Tuning a minibinder against a Clostridium DUF403 protein

The starting design was a 63-residue minibinder, an extended loop followed by two helices, lying against a largely helical DUF403 domain-containing protein from Clostridium. All structures and binding effects described here were computed, and none was measured at the bench.

Target sequence: MDNISINKANYLYWLGRYAERAYTTIAYLRRFYDEMVDKNQDAYLEFCSRLGVINNYRDKKDFVKRFISDEESEMSIAYYIGKTYDNGIVLRDTLTSKTLSYIQLACNDLKKCYNSQEYVVVNLQRVTDDLIAFWGAVDDYILENDARDLIKAGKYIERVELYNRFDESKNLKKAAIERLWRYAINLKINENTSRQVDFINSEDMLEYNSIKNYIDELSKWGVGQ

Starting binder: MRWPPLKQERPRSRREFLLNFLGAILFVLGRSIESSDDPEDTARYERFFEAFLAMREEAARSS

Co-folded model of the target and the binder:
Amino acid sequence: MDNISINKANYLYWLGRYAERAYTTIAYLRRFYDEMVDKNQDAYLEFCSRLGVINNYRDKKDFVKRFISDEESEMSIAYYIGKTYDNGIVLRDTLTSKTLSYIQLACNDLKKCYNSQEYVVVNLQRVTDDLIAFWGAVDDYILENDARDLIKAGKYIERVELYNRFDESKNLKKAAIERLWRYAINLKINENTSRQVDFINSEDMLEYNSIKNYIDELSKWGVGQ
Amino acid sequence: MRWPPLKQERPRSRREFLLNFLGAILFVLGRSIESSDDPEDTARYERFFEAFLAMREEAARSS
């Protein structure tokens, strides 16, 4: 019973991490792709440097092909979309068919990039739209609050990570960090009782005292078992 | 800094899952405050880190 619950929590958390890694990485790739086409064929070198990917690519075309489509490389979009799908399949009863179908659409639209770089811009946009719809379906169709909050915690960990790597604006980073804390504080992974935590219902839950109280409660959880 | 592969852990307990989860939060927040000039961000991070270490040390004594 507890192992099944921990396993489900772990799949939900990793679904969020893998989906957001793909989503935000695609968003930054699309920004650099416009520069590569219009002005600077070497703009992918800056993308690799910011992301932290070693440049083992022969040229722009090789980069675009392998970074998008090399399903076996942990340095590719296809790898993380595949991991998103793998976690989604395990969770299909929780996600429902509607939510899972957007992951499948993202997989299918990404594969349209594999055969031709001519359609990369259009199909990356479709993948982005599919993942936006996935996030919307998570909000609308996953009724279990803890399941939804686990996915979102994983999402915002990766969003903050990628915002750090690409030096995103301070306002967007602060908003992402606030969202990360909100979903993390809402999680009562060890709460199987009727006990209430009052700091969830105040602005204090987004401030230092709310974070300290959250960690203090988790620290007690490990001792009191 | 290298783009680390995301390796999905297989936690064996609620405590192990929480340590992995809180450790990931510490990692991304630590990188975020490197670009912050607000001393409250650093103070918050350090208190979070101290609480995390206390929880990790408690878990180690229980094993």

The binder's loop set Trp3 against target Arg21, Leu51 and Arg165, then ran Leu6 and Gln8 past target Trp14 and Tyr18. Its first helix laid Phe17, Phe21, Ile25 and Val28 along a mostly hydrophobic surface that included target Tyr13, Ile157 and Val160. The second helix rested more lightly, around target Tyr208, Ile215 and Leu218. Each variant was made from the running best, initially this design.

The first variant carried R47V, in the second helix, where the arginine had leaned on target Tyr208. Following this edit, the binder was predicted to bind more tightly. The pose shifted, and the valine settled against target Val197 and Phe199, a greasy patch that plausibly suited a small hydrophobic side chain. R47V was carried forward.

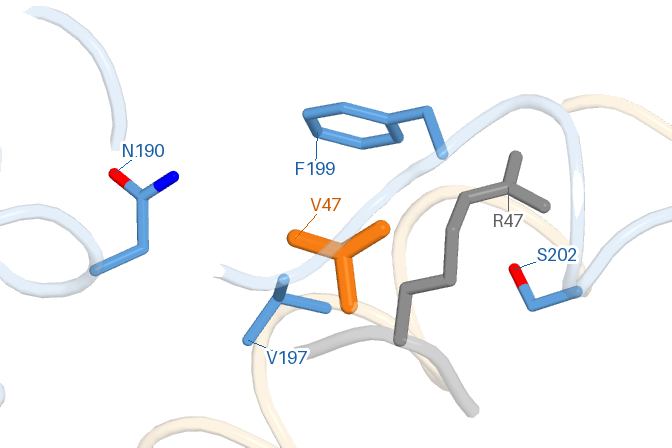
R47V near target Val197 and Phe199, with the old binder overlaid on the new pose, the old side chain gray, the new one orange and target residues blue. Here and below, any dashes link polar atoms that lie close in one sampled model; the text follows the consensus of the predictions, so the two can differ.

T42V+F48Y changed two second-helix residues: Thr42 had grazed target Leu206 and Ile211, while Phe48 had contacted target Trp181, Ala184, Ile185, Ile189 and Asn190. Versus the running best, the pair was predicted to bind about equally well. Val42 packed against target Ile211, but Tyr48 let go of target Ala184 and Ile185, so a gain may have offset a loss.

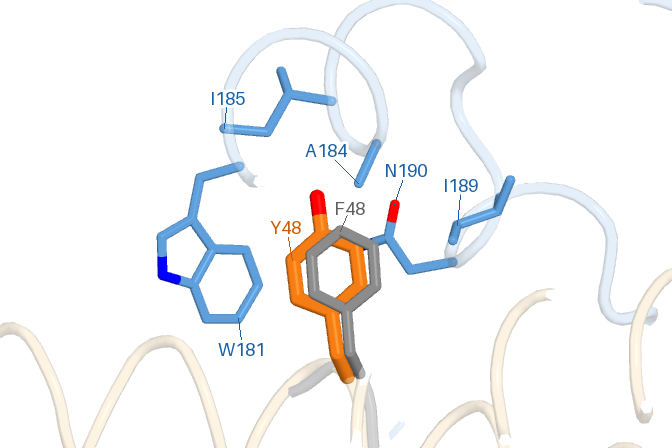
F48Y beside target Trp181, Ala184, Ile185, Ile189 and Asn190.

In the first helix, L18Y+L29F replaced Leu18, which had touched target Met1, Ile189 and Asn192, and Leu29, which had touched target Ile177, Leu180 and Trp181. Carrying both, the design was modelled as a weaker binder. Tyr18 lost target Asn192, and Phe29 kept only target Ile177. The rigid rings probably fitted less well than the leucines, though either edit could have been responsible.

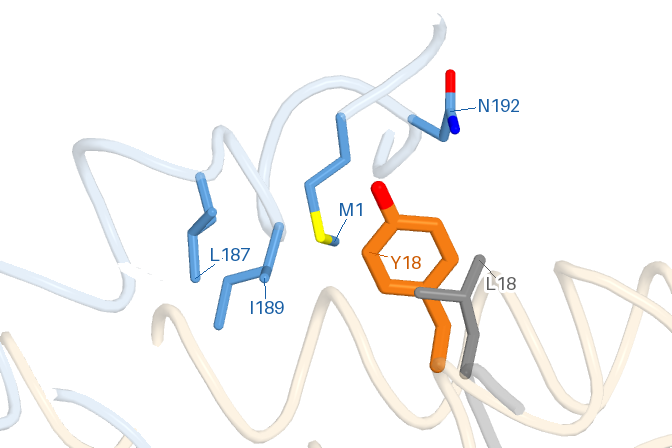
L18Y with target Met1, Leu187, Ile189 and Asn192.

S35K+E57R altered one position in each helix, neither in lasting contact with the target. After these edits, predicted binding was about as tight as before. Lys35 stayed free, while Arg57 formed a salt bridge with target Asp204. Such a pair may earn little if water already solvates both charges well.

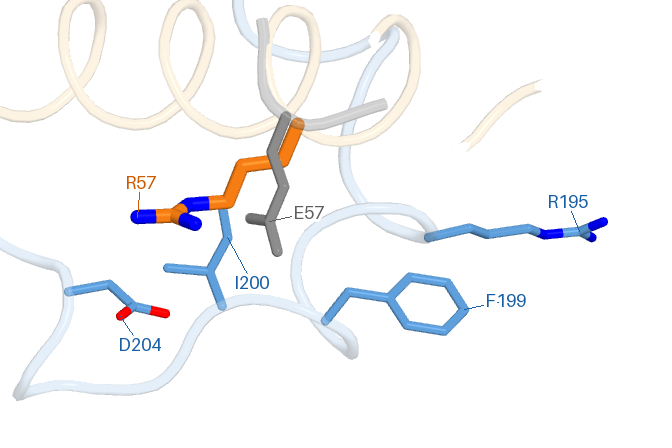
E57R with target Arg195, Phe199, Ile200 and Asp204.

P4I+F52R replaced a loop proline whose backbone had hydrogen-bonded to target Arg21 and a second-helix phenylalanine that had rested on target Leu218 and Trp221. Against the running best, this variant was predicted to bind far worse. Ile4 found target Arg17 and Glu161, but Arg52 had no stable partner, and in the shifted pose the binder's first two residues lost their backbone bonds to target Arg165. Both a looser loop and a missing hydrophobic contact could have contributed.

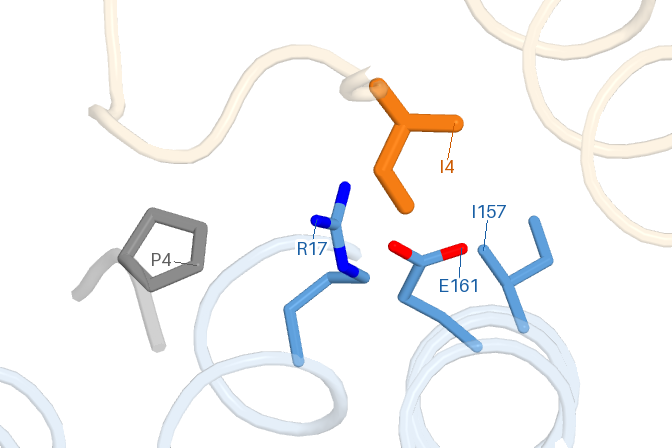
P4I near target Arg17, Ile157 and Glu161, with the old binder overlaid on the new pose.

R14I+L18I fell early in the first helix. Arg14 had bonded to the backbone of target Ile4 and touched target Ile6, while Leu18 had met target Met1, Ile189 and Asn192. With these edits, the design was expected to be a far weaker binder. The pose moved, with Ile14 against target Ile6 and Trp221, and Ile18 against target Leu218. Isoleucine cannot supply the arginine's side-chain hydrogen bond, which may have helped locate the helix.

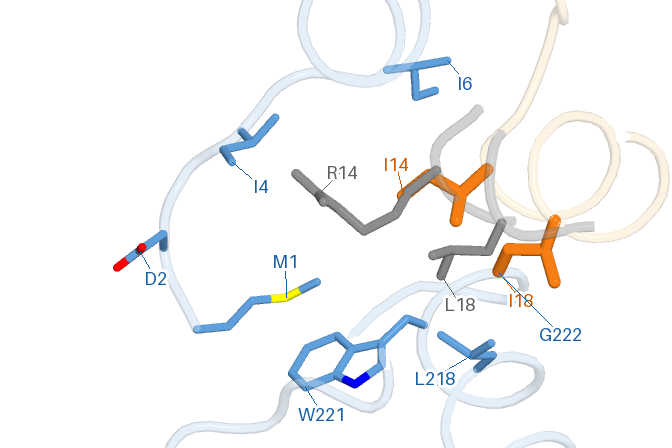
R14I+L18I among target Met1, Ile4, Ile6, Leu218 and Trp221.

Q8I changed a loop glutamine that had lain against target Trp14 and Tyr18, bonding to the latter through its backbone and also to target Asn87. Following Q8I, the binder was predicted to hold less tightly. Isoleucine only brushed target Trp14, and binder Trp3 lost its backbone bond to target Gly52. The glutamine's amide apparently helped keep the loop in register.

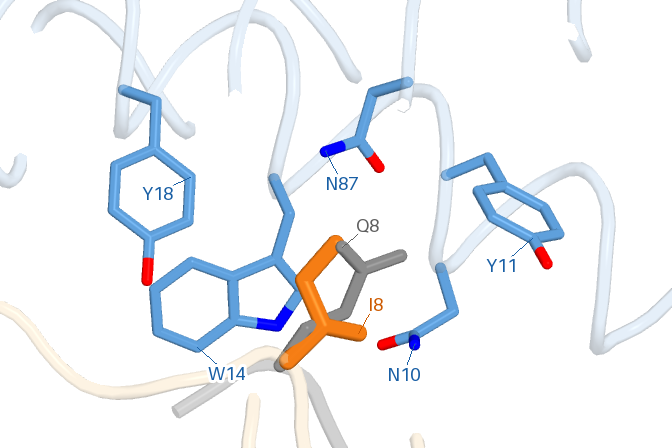
Q8I with target Trp14, Tyr18 and Asn87.

W3R+S35Q paired an edit at the uncontacted Ser35 with one at the loop tryptophan, which had nestled among target Arg21, Leu51, Gly52, Tyr80, Leu162 and Arg165. Relative to the running best, computed binding was worse. Gln35 bonded to target Lys173, but Arg3 lost the tryptophan's packing and sat close to target Arg165 in a shifted pose. Trading a broad aromatic surface for charge repulsion was the likelier cause, although it was not tested alone.

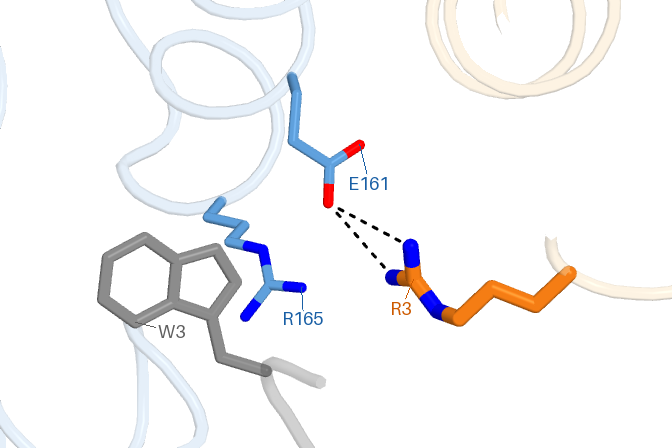
W3R near target Glu161 and Arg165, with the old binder overlaid on the new pose.

L18A+Y45R replaced the leucine beside target Met1, Ile189 and Asn192, along with a second-helix tyrosine that had touched target Trp181, Ile211 and Tyr214. Carrying these, the design was predicted to be a weaker binder. The pose shifted, Ala18 no longer reached target Met1, and Arg45 made no persistent contact. Each edit removed hydrophobic surface, which could account for the decline.

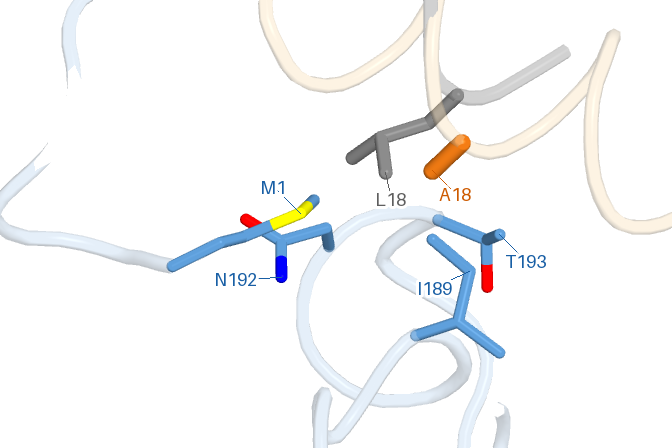
L18A with target Met1, Ile189, Asn192 and Thr193.

In S32Q+E57Q, the first-helix serine had bonded to target Asn164 and touched target Ile177, while the glutamate had no regular partner. With both edits, the binder was expected to bind about as tightly as the running best. The pose shifted, and Gln32 kept the packing but lost the hydrogen bond, while Gln57 remained free. That bond therefore seemed dispensable, or was compensated elsewhere.

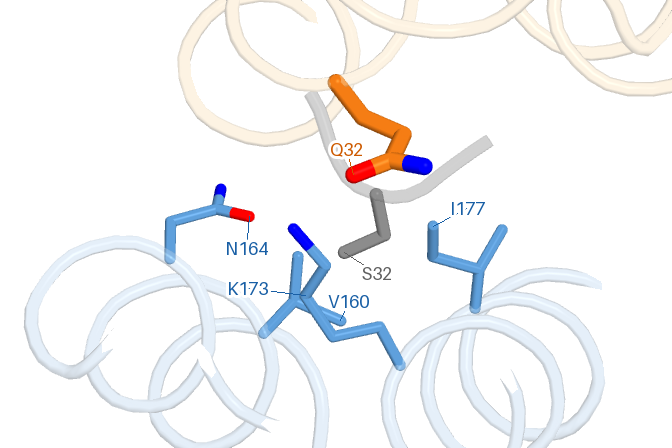
S32Q with target Val160, Asn164, Lys173 and Ile177.

R44K+E58Y lay in the second helix. Arg44 had paired with target Glu178 and leaned on target Trp181, and Glu58 had bonded to target Ser194. Versus the running best, the variant was modelled as binding far worse. Lys44 now lay on target Trp221, and Tyr58 on target Glu207, Tyr208 and Ile211. The helix had apparently moved to a poorer seat, and keeping a positive charge had not preserved the salt bridge.

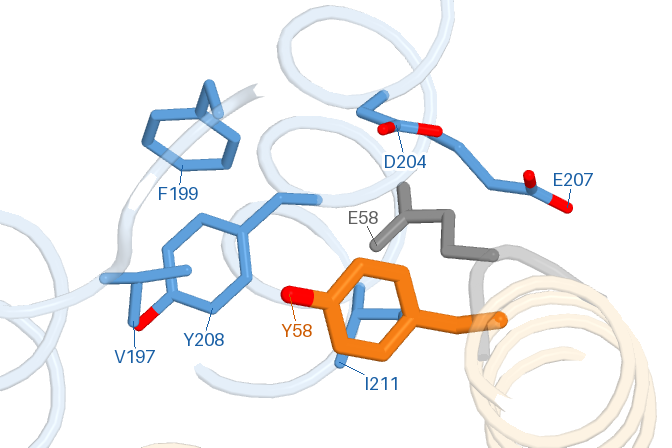
E58Y near target Glu207, Tyr208 and Ile211, with the old binder overlaid on the new pose.

A59V changed an alanine near the end of the second helix that had made no lasting target contact. Carrying it, the design was predicted to be weaker than the running best. The valine found no partner either. The pose shifted and binder Arg14 lost its bond to target Ile4, but the local contacts did not explain why.

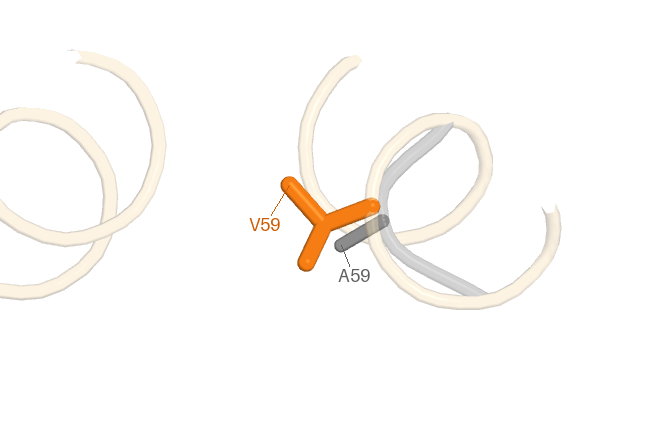
A59V, with the old binder overlaid on the new pose and no target residue near enough to draw.

V47R+A51V put arginine back in place of the valine on target Val197 and Phe199, and enlarged an alanine that had touched target Asn190. Following these edits, predicted binding was about level with the running best. Arg47 had no settled contact, while Val51 reached target Ile189 as well as Asn190, perhaps making up for the lost packing.

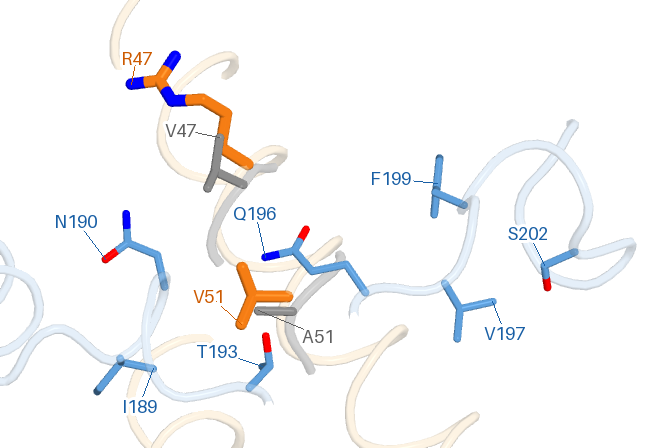
V47R+A51V with target Ile189, Asn190, Val197 and Phe199.

M1Q+G30L changed the binder's first residue, whose backbone had bonded to target Arg165, and a first-helix glycine that had skimmed target Ile211 and Ile215. Compared with the running best, the pair was predicted to bind far worse. Gln1 kept the backbone bond. Leu30 contacted target Tyr208, Lys212 and Ile215, but binder Phe27 lost target Leu218. The leucine may have wedged apart closely fitting surfaces, though the edits were not separated.

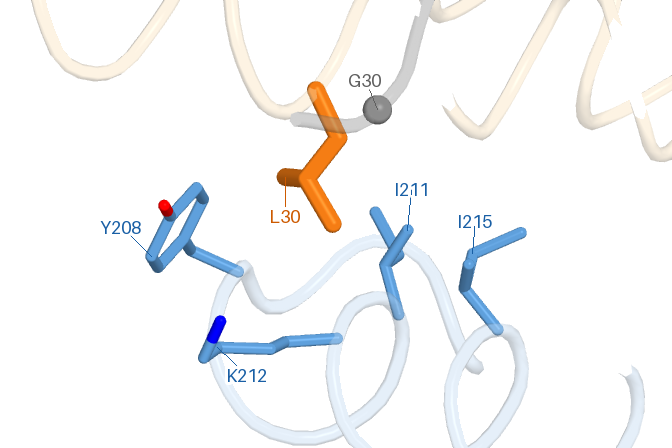
G30L facing target Tyr208, Ile211, Lys212 and Ile215.

A54S added a hydroxyl to a second-helix alanine that had only just reached target Thr193. With it, the binder's expected strength was essentially unchanged. Ser54 hydrogen-bonded to that threonine and touched target Arg195, which also paired with binder Glu50. These polar contacts may have done little more than replace bonds to water.

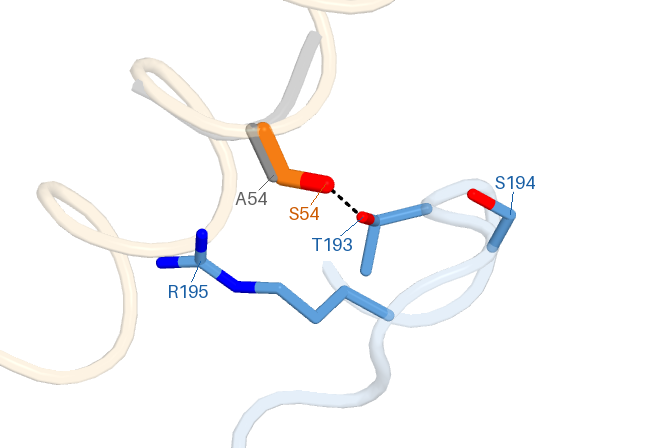
A54S beside target Thr193, Ser194 and Arg195.

R14V changed just the arginine that had bonded to the backbone of target Ile4 and rested on target Ile6. Following this edit, the binder was predicted to bind far less tightly. Valine kept the packing but not the bond, the pose shifted, and binder Phe17 and Leu18 both left target Met1. As with isoleucine earlier, a short branched side chain seemed unable to replace arginine's reach and polar tip.

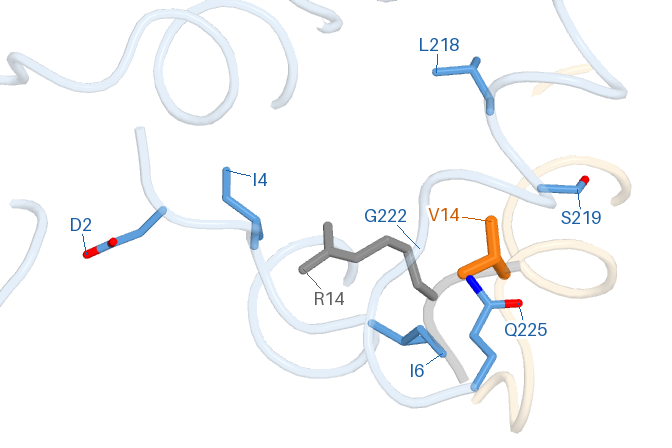
R14V with target Asp2, Ile4, Ile6 and Leu218.

V47R+A59V combined edits at the valine on target Val197 and Phe199 and at the uncontacted Ala59. Versus the running best, still the R47V design, it was predicted to bind better. In a shifted pose, Arg47 lay on target Phe199 and hydrogen-bonded to the backbones of target Phe199, Ser202 and Asp204, while Val59 brushed target Ile189 and Asn190. A guanidinium group is well suited to gathering a loop's carbonyls, and Val59 may have favored a pose that allowed this. Both edits were kept.

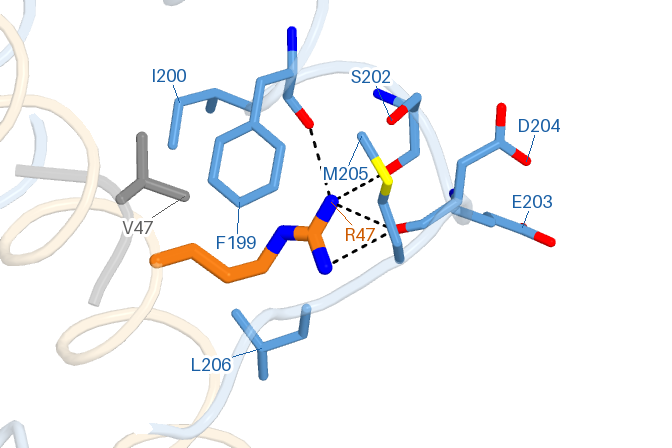
V47R near target Phe199, Ser202 and Asp204, with the old binder overlaid on the new pose.

That variant was the best overall: MRWPPLKQERPRSRREFLLNFLGAILFVLGRSIESSDDPEDTARYERFFEAFLAMREEVARSS

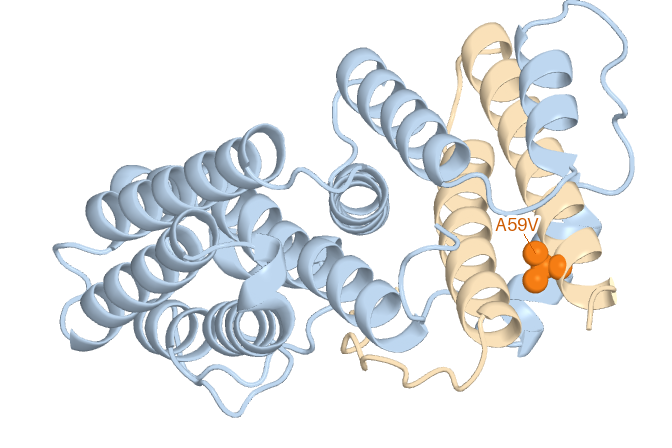
The whole final complex, with the target pale blue, the binder pale orange and the side chain that differs from the start as orange spheres.

Because position 47 had returned to arginine, this design differed from the start only by A59V, yet it was predicted to bind far better, with a confidently modelled interface. The same edit had been unfavorable alongside Val47, so the two positions depended on each other. Val59's slight contacts could hardly explain the gain, which more likely came from reseating the second helix. Binder Phe48 and Phe52 now both met target Trp181, Phe49 lay on target Ile211, Tyr214 and Ile215, and binder Asp38, Asp41 and Arg44 paired with target Lys170, Lys174 and Glu178, respectively.

For this target, the predictions favor a binder loop with a large aromatic at position 3, leucine at 6 and a hydrogen-bonding glutamine at 8. In the first helix they favor a long polar arginine at 14, followed by a hydrophobic face of Phe17, Phe21, Ile25 and Val28, though these residues, like Leu6, were judged from contacts alone. Paired edits support keeping Pro4, the leucines at 18 and 29, and glycine at 30. In the second helix, the favored arrangement has aromatics at 45, 48, 49 and 52, arginine at 44, and Arg47 together with Val59. The predictions argue against swapping interface aromatics for arginine, putting a short hydrophobic residue at 14, or adding bulk where the first helix already fits closely. Extra polar contacts at 54 and 57 brought no clear predicted benefit, and any second-helix edit is best judged by how the whole helix then sits.